# Designing a minibinder against an AbiEi family antitoxin domain

How can a small protein cover exposed aromatic rings without stranding the charged groups beside them? Burying a greasy surface is favourable, but burying a charge without a partner is costly. This site, on a type IV toxin-antitoxin system AbiEi family antitoxin domain-containing protein from Microbacterium, presents both kinds of surface.

The target sequence, possibly one domain of the protein: MTFTRADSALRTLRRMARTSELKRLGVTDSELTRAVRSGEVVRPRQGVYALADTQDRIVHAASHGGTVGCCAAGLLYGLWILETPPKCHVWMGTAGTPRSSCEDCHIHWDEGKVAVGAPPPVRNVILQISQCASEDTFFAALESALRQSLLRAGDLTWLVAHLPVAMRWLVAFARADADSGLE

The starting 68-residue binder: QLTLKETFRRFLRALKERFKENAKDPREFAKKFFTGEYLDKFFDKYFPEGDEAGEFLRDYYKDRFRRR

This is the structural model for those sequences.
Amino acid sequence: MTFTRADSALRTLRRMARTSELKRLGVTDSELTRAVRSGEVVRPRQGVYALADTQDRIVHAASHGGTVGCCAAGLLYGLWILETPPKCHVWMGTAGTPRSSCEDCHIHWDEGKVAVGAPPPVRNVILQISQCASEDTFFAALESALRQSLLRAGDLTWLVAHLPVAMRWLVAFARADADSGLE
Amino acid sequence: QLTLKETFRRFLRALKERFKENAKDPREFAKKFFTGEYLDKFFDKYFPEGDEAGEFLRDYYKDRFRRR
């Protein structure tokens, strides 16, 4: 399937995409220029486009070359987040380079590769929450992720290996339910 | 009025008190907690009958127990 309009193609591509993804769907450079000029589409950074109605925090994270992280990403997964998310948390994967001109952004680096327009894997989100939010928010996020079957046994093992010792007991408690074998 | 934040804050406080009293490995405690017998005893001790937070957590953890 090919698309003449950028906004139509973006609706099939998680509402945000790289130029190469849009071109594979038939969107031309001139259409991208027209769509940005018309206000249908925004360009968070070179090579990345999003629908104009995309949440400001998602567009801002993309401008760093990253994606929304921590509590705000938790909300995108429907996790129980017990506090108002800070305005700017950005995940840059293992080694991404954020914009130097952004004030008040908290940058997270941890294992993985950023997928444009997608939040971090849930296990990364839980780790980030452990670093920046209250213990009760971390536990609620973990419990709600388990309730939704968003974490596998390997993810829980990964979390234990990366969490502070003081928080490992909460995962040890929660994984006792997950350790019972296949459901 | 019951909030999810206060519910989990109270739950974590109760868990920490239980571990101080018993000094057992959290994983070993959790295994017995998820058998149901320990679950009811835990909630009977730390959450009065009729307490909305206790009722929510009891139902939540019984549901997880059944999914094992």
């Amino acid at each position: 399937m090919t698309f003449t309009r950028a906004d139509s193609a973006l609706r099939t591509l998680r509402r945000m995409a790289r130029t190469s993804e849009l071109k594979r769907l038939g969107v031309t450079d001139s259409e991208l220029t027209r769509a940005v000029r018309s206000g249908e589409v925004v360009r968070p950074r070179q090579g990345v486009y999003a629908l104009a109605d995309t949440q400001d925090r998602i567009v801002h994270a993309a401008s760093h070359g990253g994606t929304v992280g921590c509590c705000a990403a938790g909300l995108l997964y429907g996790l129980w987040i017990l506090e108002t998310p800070p305005k700017c948390h950005v995940w840059m994967g293992t080694a991404g380079t954020p914009r130097s001109s952004c004030e008040d952004c908290h940058i997270h680096w941890d294992e993985g590769k950023v997928a444009v327009g997608a939040p971090p894997p849930v296990r990364n989100v839980i780790l980030q929450i452990s670093q920046c939010a209250s213990e009760d928010t971390f536990f609620a996020a973990l419990e709600s992720a388990l309730r939704q079957s968003l974490l596998r046994a390997g993810d829980l093992t990964w979390l234990v290996a990366h969490l502070p010792v003081a928080m490992r007991w909460l995962v040890a408690f929660a994984r006792a339910d997950a350790d019972s074998g296949l459901e | 009025q019951l909030t999810l934040k206060e519910t989990f804050r109270r739950f974590l406080r109760a868990l920490k008190e239980r571990f101080k009293e018993n000094a057992k490995d959290p994983r070993e405690f959790a295994k017995k907690f998820f058998t149901g017998e320990y679950l009811d005893k835990f909630f009977d001790k730390y959450f009065p009958e009729g307490d909305e937070a206790g009722e929510f957590l009891r139902d939540y953890y019984k549901d997880r127990f059944r999914r094992r």

All structures and outcomes here are computed, not measured, and real binding may differ. Each variant alters the baseline, the best design so far. Its changes arrive together, so explanations are inferences.

## Variant 1

Problem: Is K16E+P26F+R68Q predicted to reduce binding to the target?

Solution: Yes, severely, and no reliable complex emerges. In the baseline, binder Lys16 forms a salt bridge with target Glu135, so glutamate there probably brings repulsion. Binder Pro26 rests against target Trp169, where phenylalanine may not fit, and binder Arg68 touches target Asp177. The starting design stays.

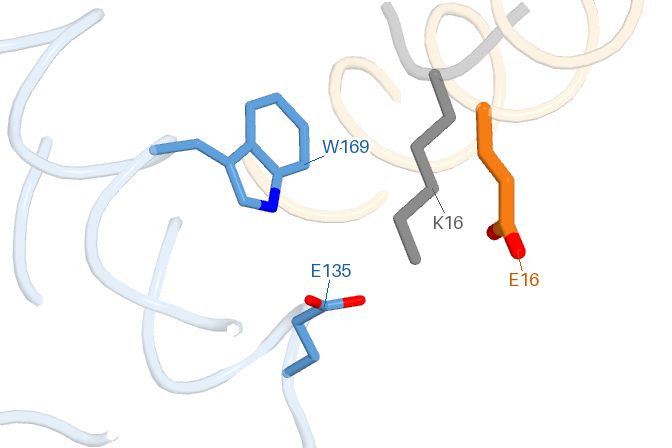
K16E laid onto the baseline pose near target Glu135 and Trp169, with the old side chain gray, the new orange and target residues blue. The close-ups each come from a single predicted structure, whose polar contacts are dashed; the text counts only contacts that most of the models share.

## Variant 2

Problem: Does F19Y+F34Y+Y60H render the binder less effective in the model?

Solution: No, far more effective. Binder His60, in helix 4, keeps tyrosine's packing against target Trp80, Glu143 and Arg147. It trades a hydrogen bond to the Glu143 backbone for one to Arg147, so its compact polar ring now links oppositely charged residues. Binder Tyr34 adds a hydrogen bond to the target's Phe173 backbone, while Tyr19 still meets target Trp169. This becomes the baseline.

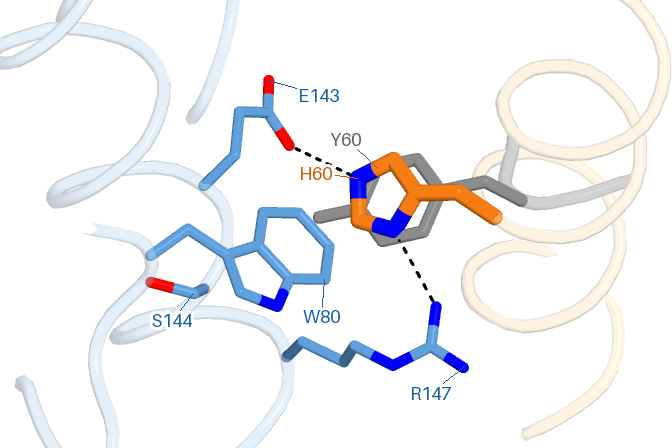
Y60H with target Trp80, Glu143 and Arg147.

## Variant 3

Problem: Is L4F+L12F+E49K predicted to be harmful or helpful?

Solution: Helpful, apparently. In binder helix 1, Phe12 keeps leucine's contacts with target Glu135, Asp136 and Phe139 and also reaches Leu170, suggesting better filling. Binder Phe4 retains target Trp80 but leaves Leu82, whose backbone now hydrogen-bonds to binder Arg9. Binder loop position 49 has no lasting contact either way. These changes carry forward.

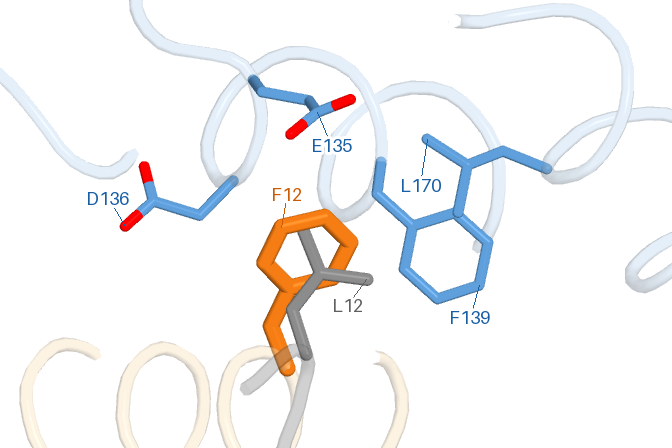
L12F with target Glu135, Asp136, Phe139 and Leu170.

## Variant 4

Problem: Comment on whether R27K+Y61F+D63E favours or disfavours predicted binding.

Solution: It does neither. Binder Lys27 and Glu63 gain salt bridges with target Glu183 and Arg147 respectively, while binder Phe61 keeps its packing on target Glu143 but loses the hydrogen bond. The effects may cancel, or the bridges may be worth little in competition with water. The baseline stands.

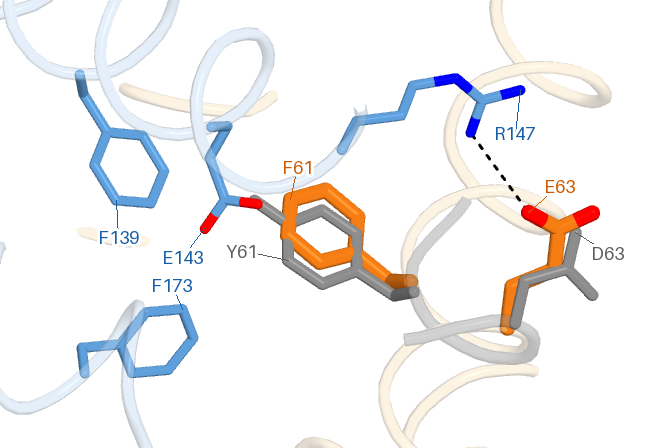
Y61F and D63E with target Phe139, Glu143, Arg147 and Phe173.

## Variant 5

Problem: Hypothetically, would F4L+K5M+K31L make the modelled binding worse or better?

Solution: Much worse. Binder Leu4 only grazes target Trp80, which phenylalanine covered, and neighbouring contacts from binder Phe8 and Leu57 disappear. Binder Met5 meets target Leu82 as lysine did, and binder Leu31 gains only glancing contact. A loosened grip around the tryptophan is plausible. The baseline is retained.

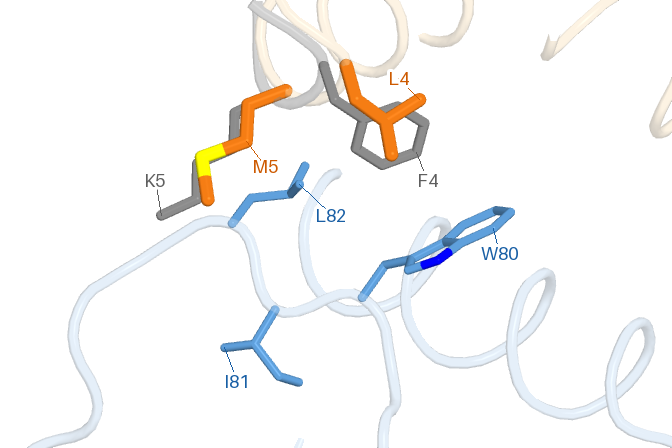
K5M and F4L with target Trp80, Ile81 and Leu82.

## Variant 6

Problem: Is F12Y+F29L+Y61F predicted to improve on the baseline?

Solution: Yes, it is an improvement. Binder Tyr12 preserves the ring's packing and adds a hydrogen bond to target Glu135. Binder Phe61 gives up its hydrogen bond to target Glu143 but gains Phe139. Binder Leu29 still touches target Phe173, now joined by binder Pro26. Since Y61F also appears in the neutral Variant 4, the other changes may matter more. This is the new baseline.

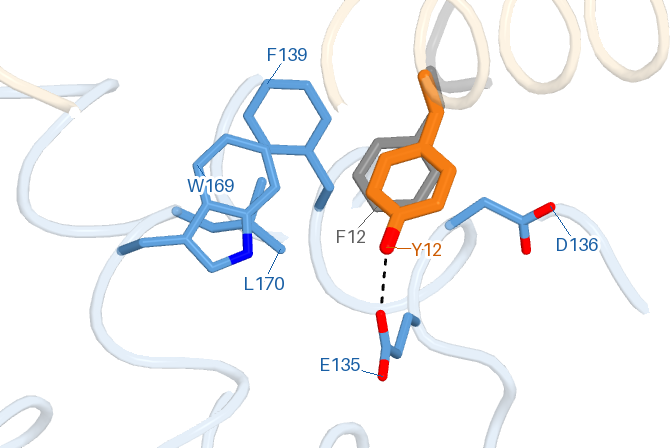
F12Y with target Glu135, Asp136, Phe139 and Leu170.

## Variant 7

Problem: Does L29M+K31D+F65Y reduce predicted binding?

Solution: Yes, it does. Binder Met29 keeps target Phe173, but binder Tyr65 loses the contact phenylalanine made with that ring, and Pro26 slips off it too. The added hydroxyl may suit this nonpolar patch poorly. Binder Asp31 merely brushes target Ala176. Nothing carries forward.

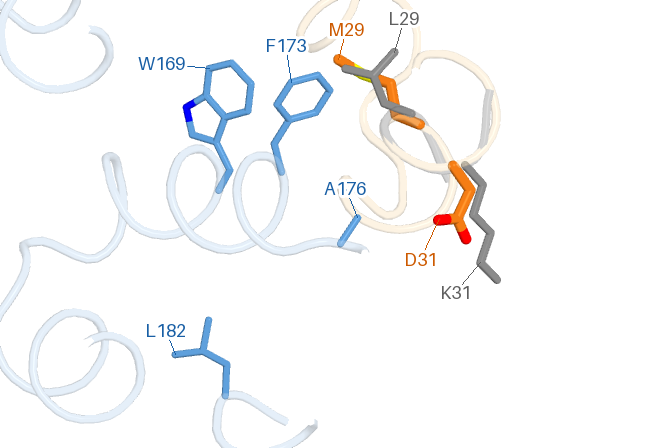
L29M and K31D with target Trp169, Phe173 and Ala176.

## Variant 8

Problem: Is L15M+P26M+F61H expected to render the binder less effective?

Solution: Yes, far less, with no dependable pose. In the baseline, binder Leu15, Pro26 and Phe61 together cover target Phe139, Trp169 and Phe173. Flexible methionines and a polar histidine may fit these rings less snugly. The baseline holds.

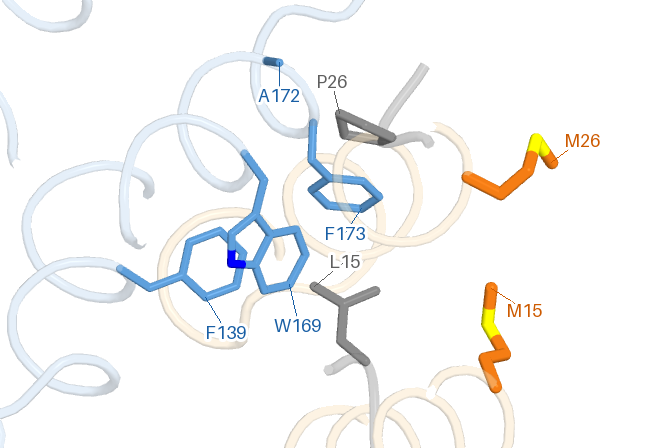
P26M and L15M laid onto the baseline pose near target Phe139, Trp169 and Phe173.

## Variant 9

Problem: In the prediction, is Y19K+P26A+F65R harmful or helpful?

Solution: Very harmful, apparently, and the placement becomes uncertain. Charges replace the binder rings that met target Trp169 and Phe173. Larger and smaller replacements for binder Pro26 have now all accompanied a lost pose, so its rigid shape in helix 2 may matter, though it never changes alone. The baseline remains.

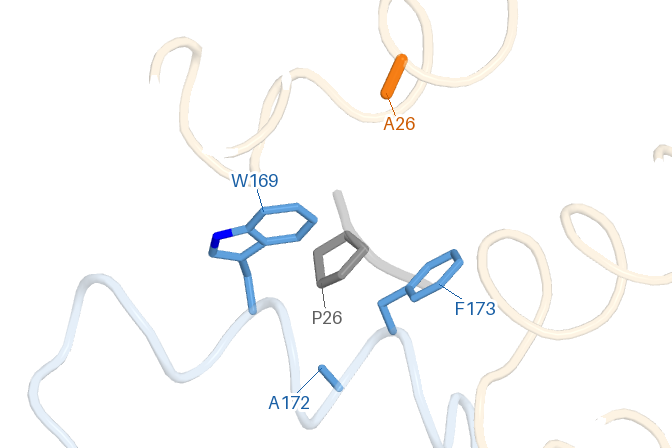
P26A laid onto the baseline pose near target Trp169, Ala172 and Phe173.

## Variant 10

Problem: Comment on whether F33Y+R64F+R68Y favours or disfavours binding in the model.

Solution: It strongly disfavours binding, leaving no trustworthy complex. In the baseline, binder Arg64 forms a salt bridge with target Glu143 and a hydrogen bond to the Ala174 backbone, and phenylalanine can make neither. Binder position 68 also loses its charge beside target Asp177, while binder Tyr33 adds a hydroxyl near target Phe173. These changes are dropped.

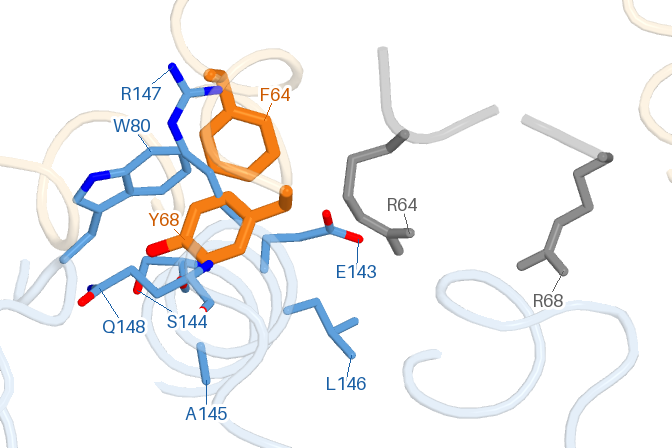
R64F and R68Y laid onto the baseline pose near target Glu143, Leu146 and Arg147.

## Variant 11

Problem: Would R9W+L29F+Y34L make predicted binding worse or better?

Solution: Much worse, with no convincing pose. In the baseline, binder Arg9 links target Asp136 to the Leu82 backbone, and tryptophan cannot supply that salt bridge. Binder Phe29 restores a starting residue beside target Phe173, and binder Tyr34 was hardly in contact, so arginine's loss is the likeliest cause. The baseline is unchanged.

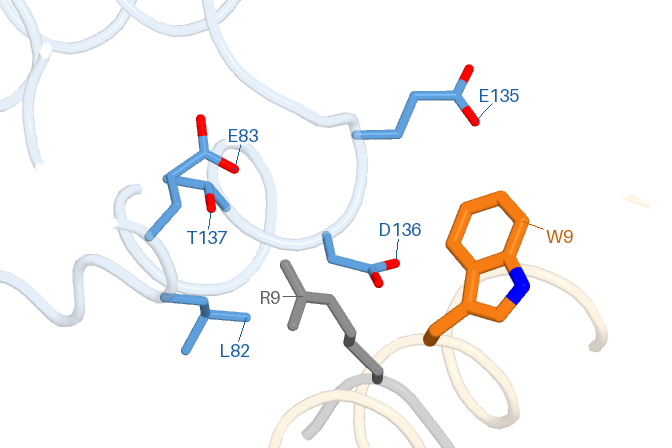
R9W with target Leu82, Glu135 and Asp136.

## Variant 12

Problem: Would F33W+H60L+F65Y be a predicted improvement on the baseline?

Solution: No, a large step backward. Binder Leu60 still lies against target Trp80 and Arg147 but cannot make histidine's hydrogen bonds to Glu143 and Arg147, perhaps leaving those charges poorly satisfied. Binder Trp33 keeps target Phe173, whereas binder Tyr65 moves from that ring to Ala176. The baseline stays.

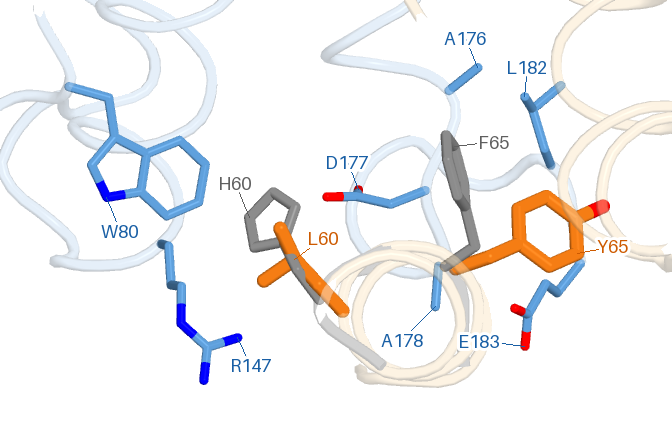
H60L and F65Y with target Trp80, Arg147 and Ala176.

## Variant 13

Problem: Is F4L+R9S+K31V expected to reduce binding?

Solution: Yes, greatly. Binder Leu4 loses target Trp80. Short, neutral binder Ser9 hydrogen-bonds to target Asp136 but forfeits the salt bridge and the reach to Leu82. Binder position 31 stays clear of the target, so weaker anchoring of helix 1 seems responsible. None of these changes is kept.

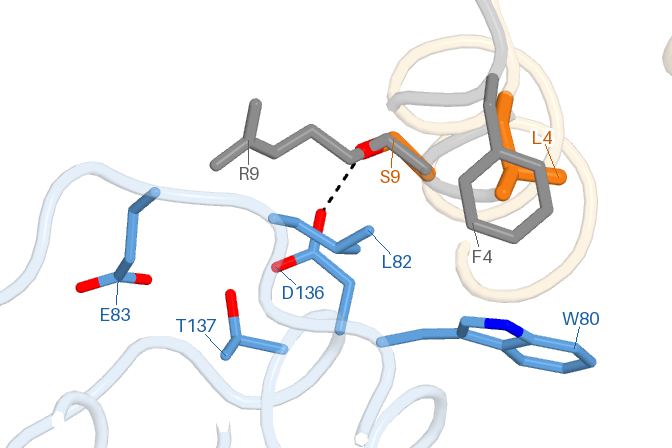
R9S and F4L with target Trp80, Leu82 and Asp136.

## Variant 14

Problem: Does Y12L+Y34F+H60Y render the modelled binder less effective?

Solution: Yes, far less. Each change restores a starting residue. Binder Leu12 loses target Leu170 and the hydrogen bond to Glu135, and binder Tyr60 bonds to target Glu143 but not Arg147. Binder Phe34 picks up target Ala178. This supports the earlier readings of positions 12 and 60 without separating them. The baseline stands.

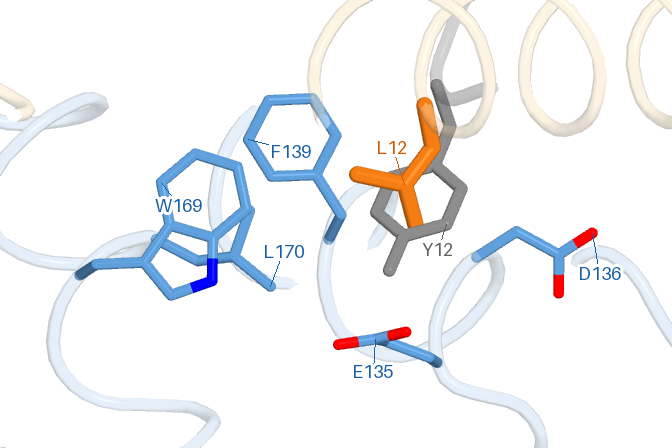
Y12L with target Glu135, Asp136, Phe139 and Leu170.

## Variant 15

Problem: Is F4L+R27K+F65Y harmful or helpful to computed binding?

Solution: Very harmful, apparently. Binder Leu4 again loses target Trp80, and binder Tyr65 leaves target Phe173 for Asp177. Binder Lys27 skims target Ala176 just as arginine did, which points toward the lost ring contacts. The baseline is retained.

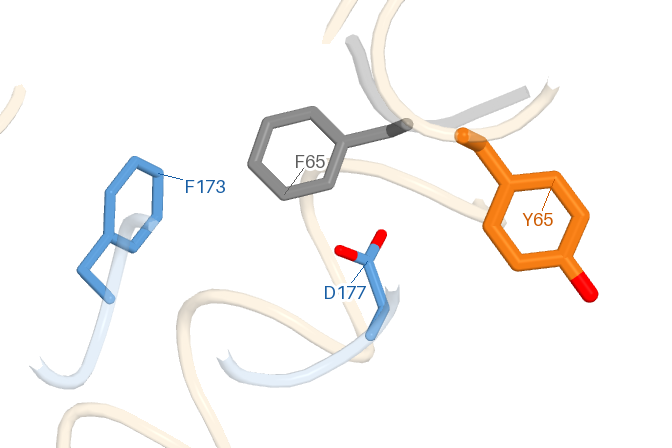
F65Y with target Phe173 and Asp177.

## Variant 16

Problem: Comment on whether L29F+A30M+K31V is predicted to favour or disfavour binding.

Solution: It disfavours binding. Binder Met30 adds target Trp169 to alanine's contact with Phe173, but binder Phe29, Pro26 and Phe65 all lose Phe173. Binder Val31, like lysine, has no lasting contact. Extra bulk in helix 2 may disturb the fit around that ring. The baseline holds.

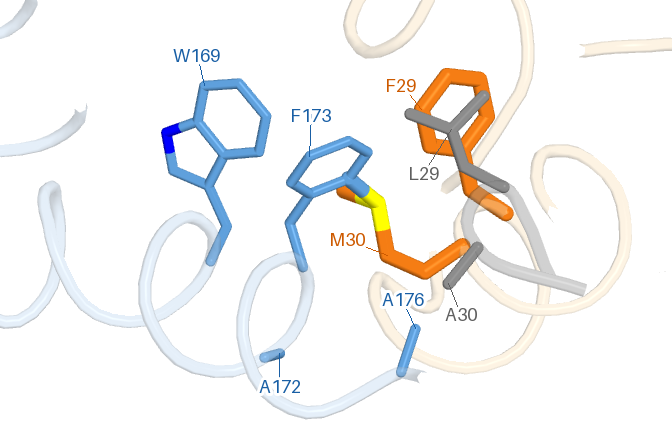
A30M and L29F with target Trp169 and Phe173.

## What the target wants

The best design is Variant 6, predicted to bind far better than the start. It carries L4F+L12Y+F19Y+F29L+F34Y+E49K+Y60H+Y61F.

Its sequence: QLTFKETFRRFYRALKERYKENAKDPRELAKKFYTGEYLDKFFDKYFPKGDEAGEFLRDHFKDRFRRR

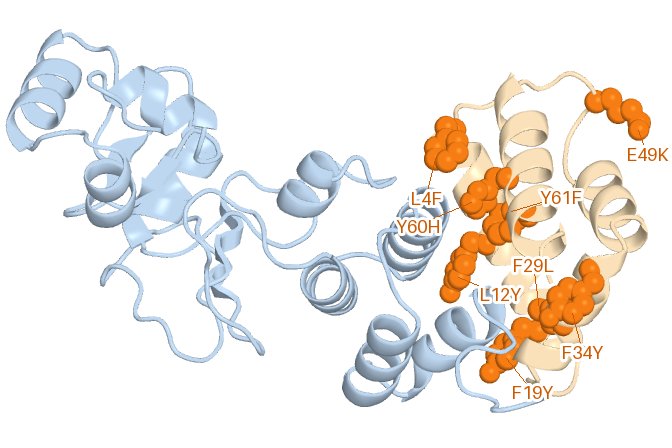
The final complex, with the target pale blue, the binder pale orange and side chains differing from the start as orange spheres.

The predictions favour close, largely nonpolar cover for the target's rings. Binder Phe4 and Phe8 lie on target Trp80. Binder Phe11, Leu15, Tyr19, Pro26, Leu29, Ala30, Phe33, Phe61 and Phe65 spread over target Phe139, Trp169 and Phe173.

At the target's charges, they favour side chains that both pack and make polar bonds: binder Arg9 at target Asp136, Tyr12 and Lys16 at target Glu135, His60 between target Glu143 and Arg147, and Arg64 at target Glu143.

They argue against shrinking binder positions 4 or 12, replacing Pro26 or His60, removing the charges at 9, 16 or 64, making 65 more polar, or crowding 29 and 30. Extra peripheral salt bridges show no clear benefit. Because no change is tested alone, these preferences remain inferences.